The starting design is an antibody Fv that sits against the strands of hydroxyisourate hydrolase, holding on through CDR-H2 and CDR-H3 of its heavy domain (VH) and CDR-L3 of its light domain (VL).

Target sequence: MNAGISIHVVDVATGKVAEGLTVSVERLKDGNRELTCAGQIAANGLFAELADHSEMFEPGQYEVCLDVADFYRAQGIQLPQVPFLDVLVYRFGLDDPQQHYHLPFKLTAWGLSCFRGGA

Starting design: VH: QVQLVQSGAEVKKPGASVKVSCKASGYTFTMSIINWVRQATGQGLEWMGWMLPGTGSTGYAQKFQGRVTMTRNTSISTAYMELSSLRSEDTAVYYCARAPAETPTGTYFVMDVWGQGTTVTVSS VL: QSVLTQPPSVSAAPGQKVTISCSGSSSDVNIDYAYWYQQLPGTAPKLLIYSVNKRASGIPDRFSGSKSGTSATLGITGLQTGDEADYYCGTQDRKNRFNAVFGGGTKLTVL

Predicted complex (target, then binder):
């Protein structure tokens, strides 16, 4: 497994990968936010932008943002006017960039499960 | 000083492609987001998409999805926008513009430096 | 046909104040992130205001921004003939937070 971050997303309501879900990764540093990459979940359920950039991560605080409400609206799901999950933010620490940090998200419009995998 | 310098004017026929370059200087090219915006004569600004030079990540306006490709060459600090299947309606001035990739708020669409523009004329 | 609406033109005499409005549906745009550009004839746009009310570097105090409800406003006081330009508002697209949206533009004439 390559060093760095990988992200996989499954829509639990259908049991299918969340293809087309918008994802971004930001680094928090020195009171600022730095956009590291952004894109969409691919047909294999992975955020492909990370596969080619594993060596660009430094130790620090990161946020993964998932545009959950927009994904479910694109599926035709009727959501409340104020959706329970809109842009989901998952903040984590990356201490050793030589390790692999896998983030397996399982989503519904109403909840999530994620904990560090990999290695 | 921070500067974006674009390639010269282009005249194209319908159905062709055009590739406009945007060379950055005076700042670290990989620490920004390059946007492309076009403006037809007498018309307003139309946002086309963004490209993150550090990773090559892109996001395109829906209108241009499938016809536009935004790339870069980091070794020469140059961004590129290629628009294919040109039509007369694509006649416009095309601008590149820099937005910061590091901000206090995480707002990445505010363009603080613009190139001079590249006129693309599509006619038979 | 922009989702951000601006008046097509405004005018005022030198030394006076003018305001330019920018509004859109909350379902299409996020006006909390409004910004403003000045485009002098034959030139590229220049950033004036970002984040509703913050001036870009080098922009004099006579340019100001504000927001009320779903509208943003650019204010220009002490008008000069050199302020004659097109003014564009912009903001974040509600459907994709990394995308920008521009208003249709306002032509300012200084009489």

Numbering runs sequentially along each chain. However plausible they seem, the structures and binding effects described here are all computed, and none is measured.

Target Leu35 lies at the heart of the site, surrounded by VH Leu52, VH Tyr108 and VL Phe98, while VH Trp50 rests on target Ala38. VH Ala101 and Thr103 pair their backbones with those of target Leu35 and Arg33, and VL Arg97 forms a salt bridge with target Asp67.

What happens if the first trial changes VH Leu52 to Ile, in CDR-H2? The mutation is predicted to be neutral. Ile keeps the hydrophobic contact with target Leu35 but gives up target Cys37, while VH Ile33 reaches target Leu35 and VH Thr55 engages target Thr36. Gains and losses may cancel, and the start remains the best design so far.

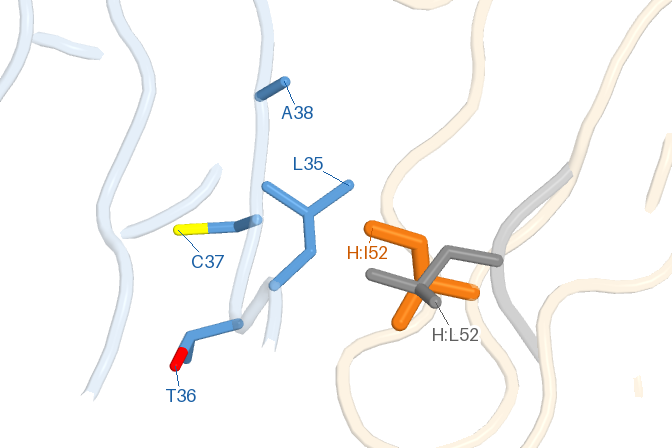
VH Leu52 to Ile, with the old side chain in gray, the new one in orange, and target Leu35, Thr36, Cys37 and Ala38 in blue. Throughout, dashed lines are the polar contacts of just the one model drawn; the text goes by what most predictions agree on, which may be fewer bonds.

How does VL Ile31 to Leu, in CDR-L1, fare? Predicted binding is about the same. Neither side chain makes a lasting contact with the target, and although VH Leu52 picks up target Thr36, the mutation is not kept.

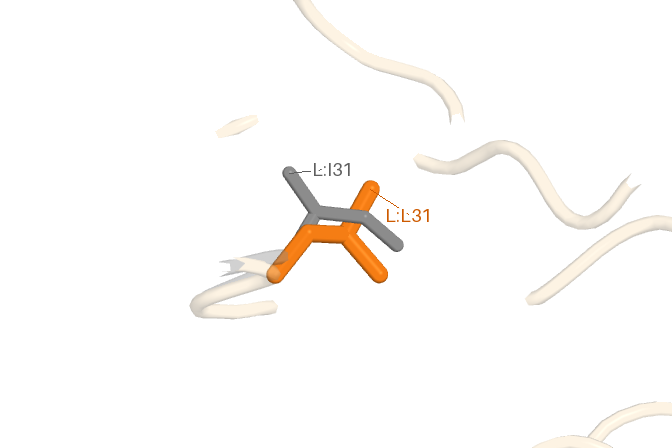
VL Ile31 to Leu, with the old binder laid onto the new pose and no target residue near enough to draw.

What follows from changing VH Thr103 to Glu, in CDR-H3? Predicted affinity falls sharply, so Thr stays. Its backbone bonds to that of target Arg33, whereas the Glu variant cannot be placed on the target reliably. The added negative charge may be unwelcome where neighboring VH Glu102 already lies near target Glu34, or branched Thr may better support the backbone pairing.

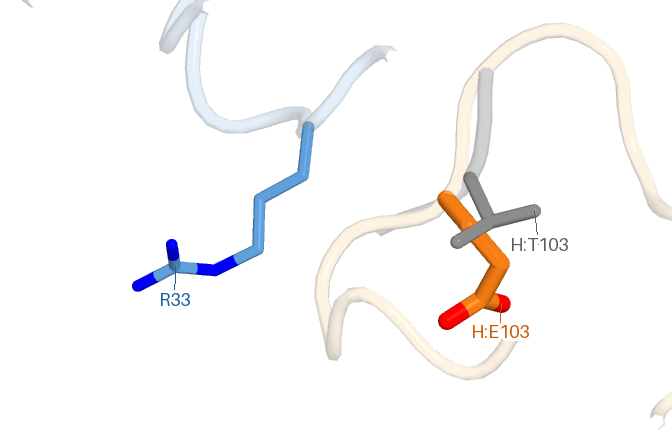
VH Thr103 to Glu, shown with target Arg33.

And one position along, what does VH Pro104 to Met do? The design is about as likely to bind, by the model, and Pro is retained. Both residues only graze target Gly31, Asn32 and Arg33. VH Thr55 gains a hydrogen bond to the backbone of target Thr36 as VH Tyr108 loses one to that of target Leu35, perhaps an even trade.

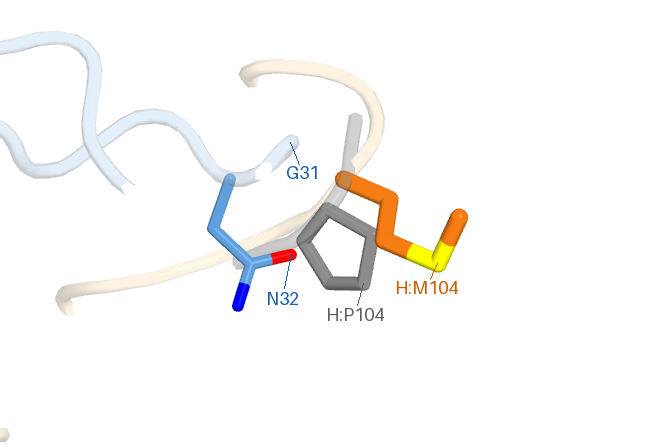
VH Pro104 to Met, shown with target Gly31 and Asn32.

What comes of lengthening an acidic side chain in CDR-L3, with VL Asp93 to Glu? Predicted binding is stronger, and this becomes the best design so far. Neither residue steadily touches the target, so the effect is probably indirect. VH Thr55 now rests on target Thr36 and bonds to its backbone, and VH Ser57 meets target Cys37, although VL Arg97 leaves target Val87.

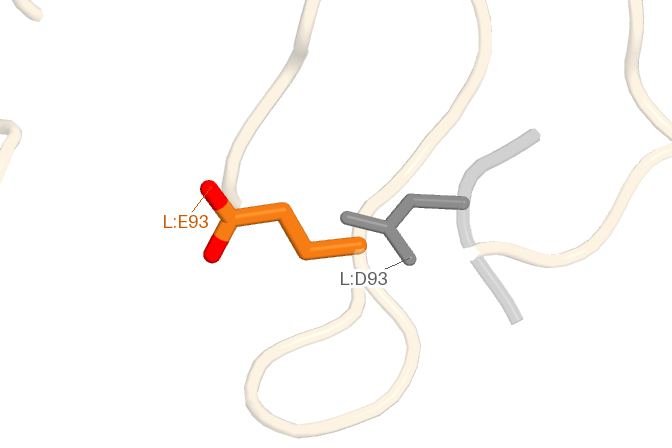
VL Asp93 to Glu, with no target residue near enough to draw.

With VL Glu93 carried forward, how does VH Phe109 to Leu, in CDR-H3, turn out? Predicted affinity rises, and the mutation is kept. This position has no steady partner on the target before or after, and the only gain is a backbone hydrogen bond from VH Ser57 to target His53. The smaller side chain might let the loop settle differently, but the contacts do not establish a cause.

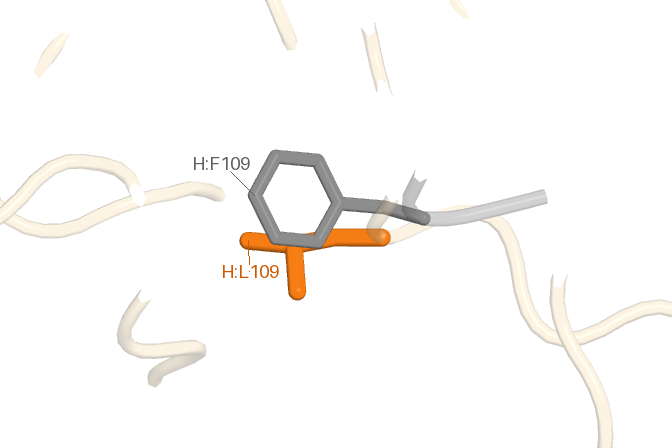
VH Phe109 to Leu, with no target residue in drawing range.

What if the mutation is VL Arg97 to Pro, in CDR-L3? It is predicted to destabilize the complex severely and is dropped. Arg lies against target Asp67 and pairs with its charge, while the Pro variant has no dependable binding pose. Pro cannot form that salt bridge and also restricts the backbone, so either change could be responsible.

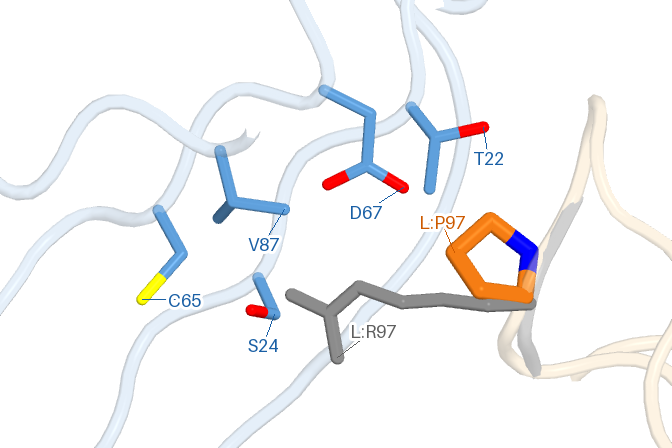
VL Arg97 to Pro, with the variant laid onto the earlier design's pose beside target Thr22, Ser24, Cys65, Asp67 and Val87.

In the same loop, what is the effect of VL Lys95 to Ser? Predicted affinity holds level, and Lys stays. The backbone here hydrogen-bonds to target Thr22, and with Ser it reaches target Gln40 too. Since the main chain makes these contacts, the positive side chain appears dispensable.

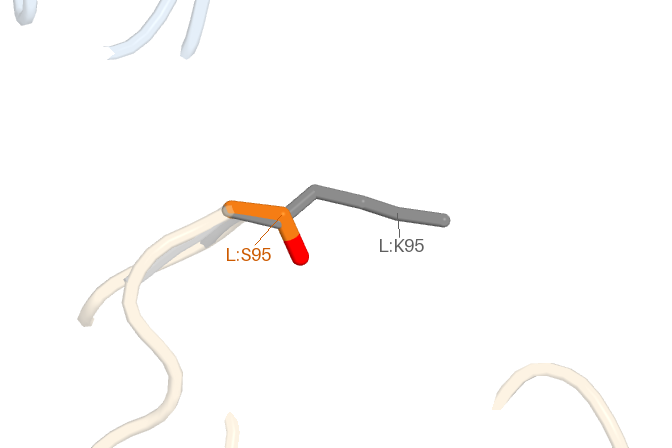
VL Lys95 to Ser, with no target residue near enough to draw.

How does VH Leu52 to Ile fare now that VL Glu93 and VH Leu109 are present? It is predicted to be beneficial and joins the best design so far. Leu touches target Leu35 and Thr36, whereas Ile touches only Leu35. VH Ile33 also closes onto target Leu35 and VH Tyr108 bonds to the backbone of target Arg33, while VH Ser57 loses its bond to target His53. A snugger fit around target Leu35 may explain the gain, and comparison with the first trial suggests that a mutation's value depends on its background.

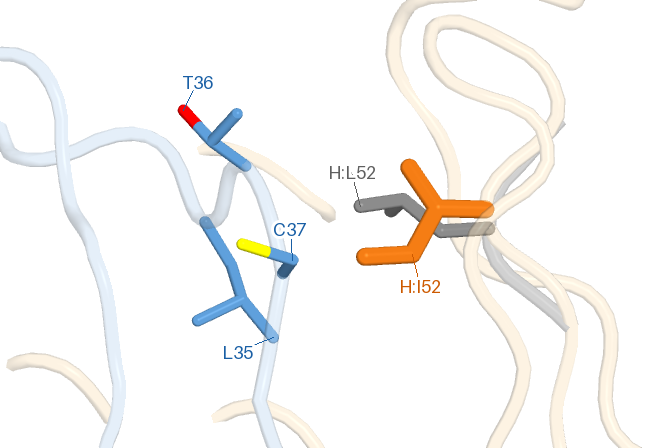
VH Leu52 to Ile, shown with target Leu35, Thr36 and Cys37.

What does a positive charge in CDR-H1 do, through VH Met31 to Lys? Predicted binding is essentially unchanged, so Met remains. Met only brushes target Glu34, and Lys ends up near the like charge of target Lys29 without forming a salt bridge. Any repulsion seems to cost little here.

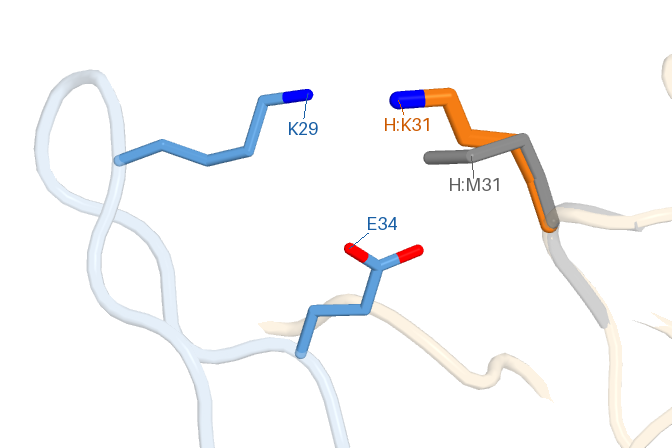
VH Met31 to Lys, shown with target Lys29 and Glu34.

How does the design respond to VH Ala101 to Thr, in CDR-H3? It is less likely to bind, by the model, and Ala is retained. The backbone pairing with target Leu35 survives, and VH Ile52 gains target Thr36. However, VH Ile33 comes off target Leu35, and VH Tyr108 loses its bond to the backbone of target Arg33. The bulkier side chain may be nudging its neighbors out of place.

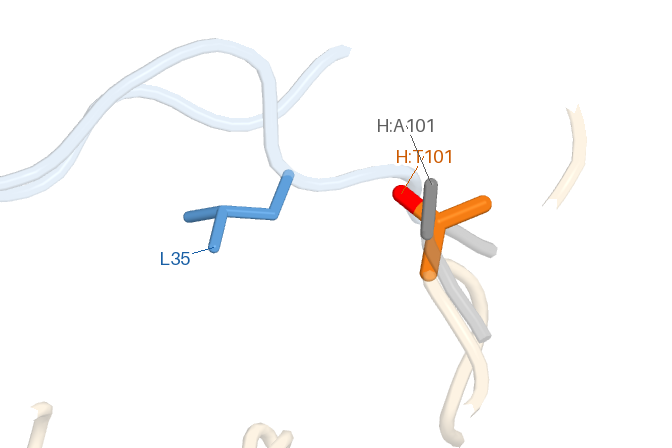
VH Ala101 to Thr, shown with target Leu35.

What does VL Ile31 to Leu do when tried on the best design so far? It is again predicted to be neutral and is left out. Neither residue holds on to the target, and the rest of the interface keeps its contacts.

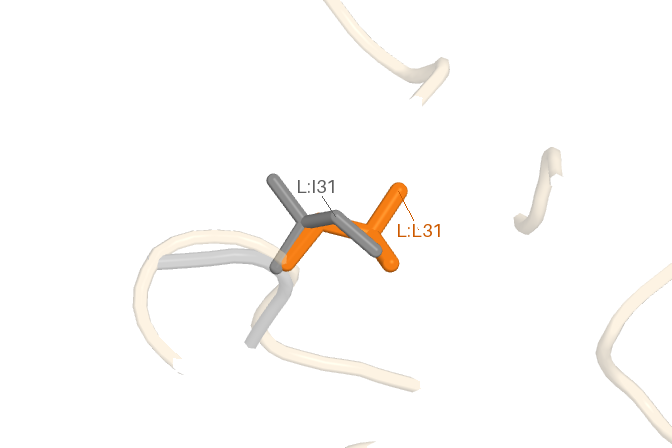
VL Ile31 to Leu, with no target residue in drawing range.

What about exchanging one ring for another in CDR-H3, with VH Tyr108 to His? Predicted binding is weaker, so Tyr stays. Tyr lies against target Glu26 and Leu35 and hydrogen-bonds to target Glu26 and the backbone of target Arg33. His keeps none of this, probably because it is shorter and less hydrophobic. VH Glu102 also loses its bond to target Asn32 and its packing against target Glu34, and new contacts from VH Met31 and Ile52 apparently fail to compensate.

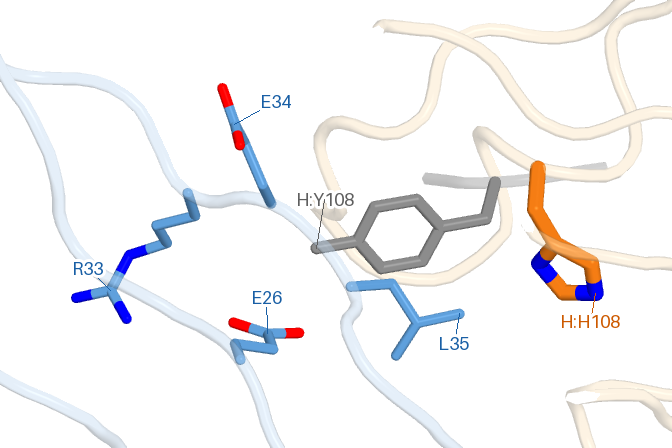
VH Tyr108 to His, shown with target Glu26, Arg33, Glu34 and Leu35.

What results from adding a side chain in CDR-H2, with VH Gly54 to Asn? Predicted affinity stays about where it is, and the mutation is not adopted. Gly makes no lasting contact, and Asn merely skims target Glu34 and Met56. There seems to be room for it but little for it to hold.

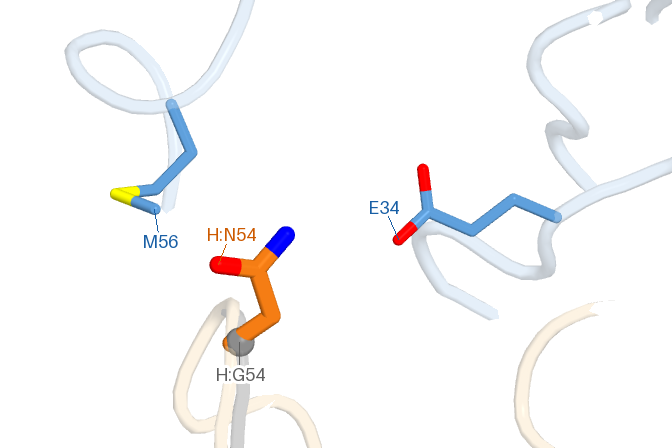
VH Gly54 to Asn, shown with target Glu34 and Met56.

Further along that loop, how does VH Thr58 to Lys perform? The model rates binding as about equally likely, and Thr remains. Both residues bond to target Glu49 through their backbone. Lys forms no salt bridge with that acid, which may be why its charge adds nothing.

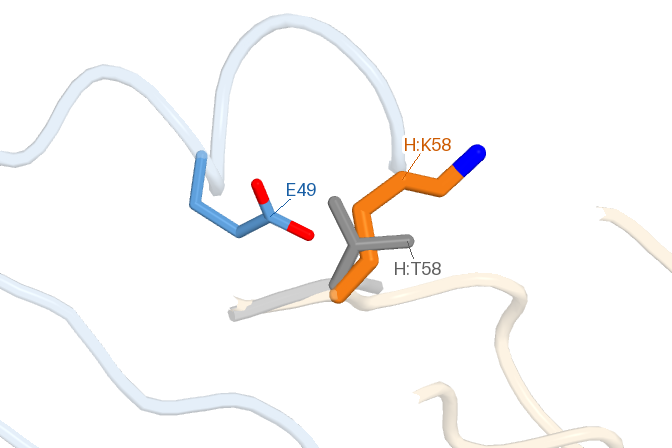
VH Thr58 to Lys, shown with target Glu49.

What happens with VH Ile52 to Asn, a polar residue of similar size? The mutation is predicted to be strongly deleterious and is rejected. Ile nestles against target Leu35, but with Asn the model finds no convincing placement for the binder. Since Leu and Ile both serve here, the likely problem is an amide facing a hydrophobic side chain that cannot satisfy its hydrogen bonds.

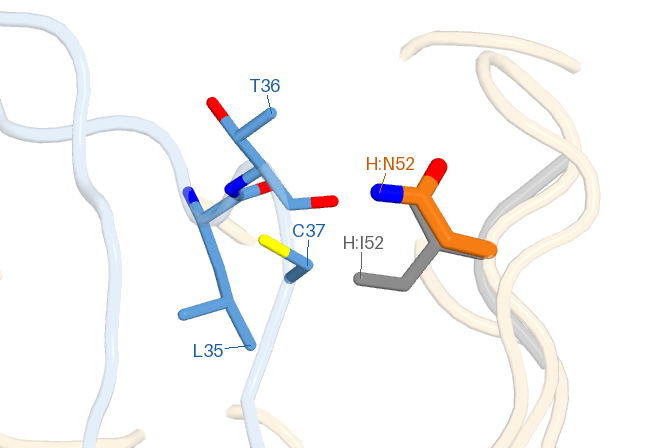
VH Ile52 to Asn, with the variant laid onto the earlier design's pose beside target Leu35, Thr36 and Cys37.

The best design overall combines VL Asp93 to Glu, VH Phe109 to Leu and VH Leu52 to Ile. Its predicted binding is far stronger than that of the start, and its interface is modelled with confidence.

Final design: VH: QVQLVQSGAEVKKPGASVKVSCKASGYTFTMSIINWVRQATGQGLEWMGWMIPGTGSTGYAQKFQGRVTMTRNTSISTAYMELSSLRSEDTAVYYCARAPAETPTGTYLVMDVWGQGTTVTVSS VL: QSVLTQPPSVSAAPGQKVTISCSGSSSDVNIDYAYWYQQLPGTAPKLLIYSVNKRASGIPDRFSGSKSGTSATLGITGLQTGDEADYYCGTQERKNRFNAVFGGGTKLTVL

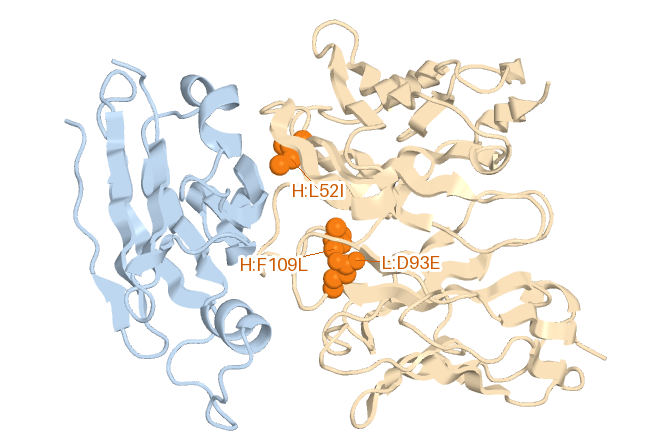
The whole final complex, with the target in pale blue, the binder in pale orange, and the side chains that differ from the start as orange spheres.

For this target, the predictions favor a hydrophobic enclosure around its Leu35, built from aliphatic VH Ile33 and Ile52 and aromatic VH Tyr108 and VL Phe98, with VH Trp50 covering target Ala38. They favor small Ala at VH 101 and Thr at VH 103 for backbone pairing with the target strand, the hydroxyl of VH Tyr108 for target Glu26, and positively charged Arg at VL 97 opposite target Asp67. Glu at VL 93 and Leu at VH 109 are preferred as well, apparently for indirect reasons.

The predictions argue against polar Asn at VH 52, the extra bulk of Thr at VH 101, acidic Glu at VH 103, shorter His at VH 108 and Pro at VL 97. They offer little reward for the mutations tried at VH 31, 54, 58 and 104 or VL 31 and 95, where side chains at most skirt the target.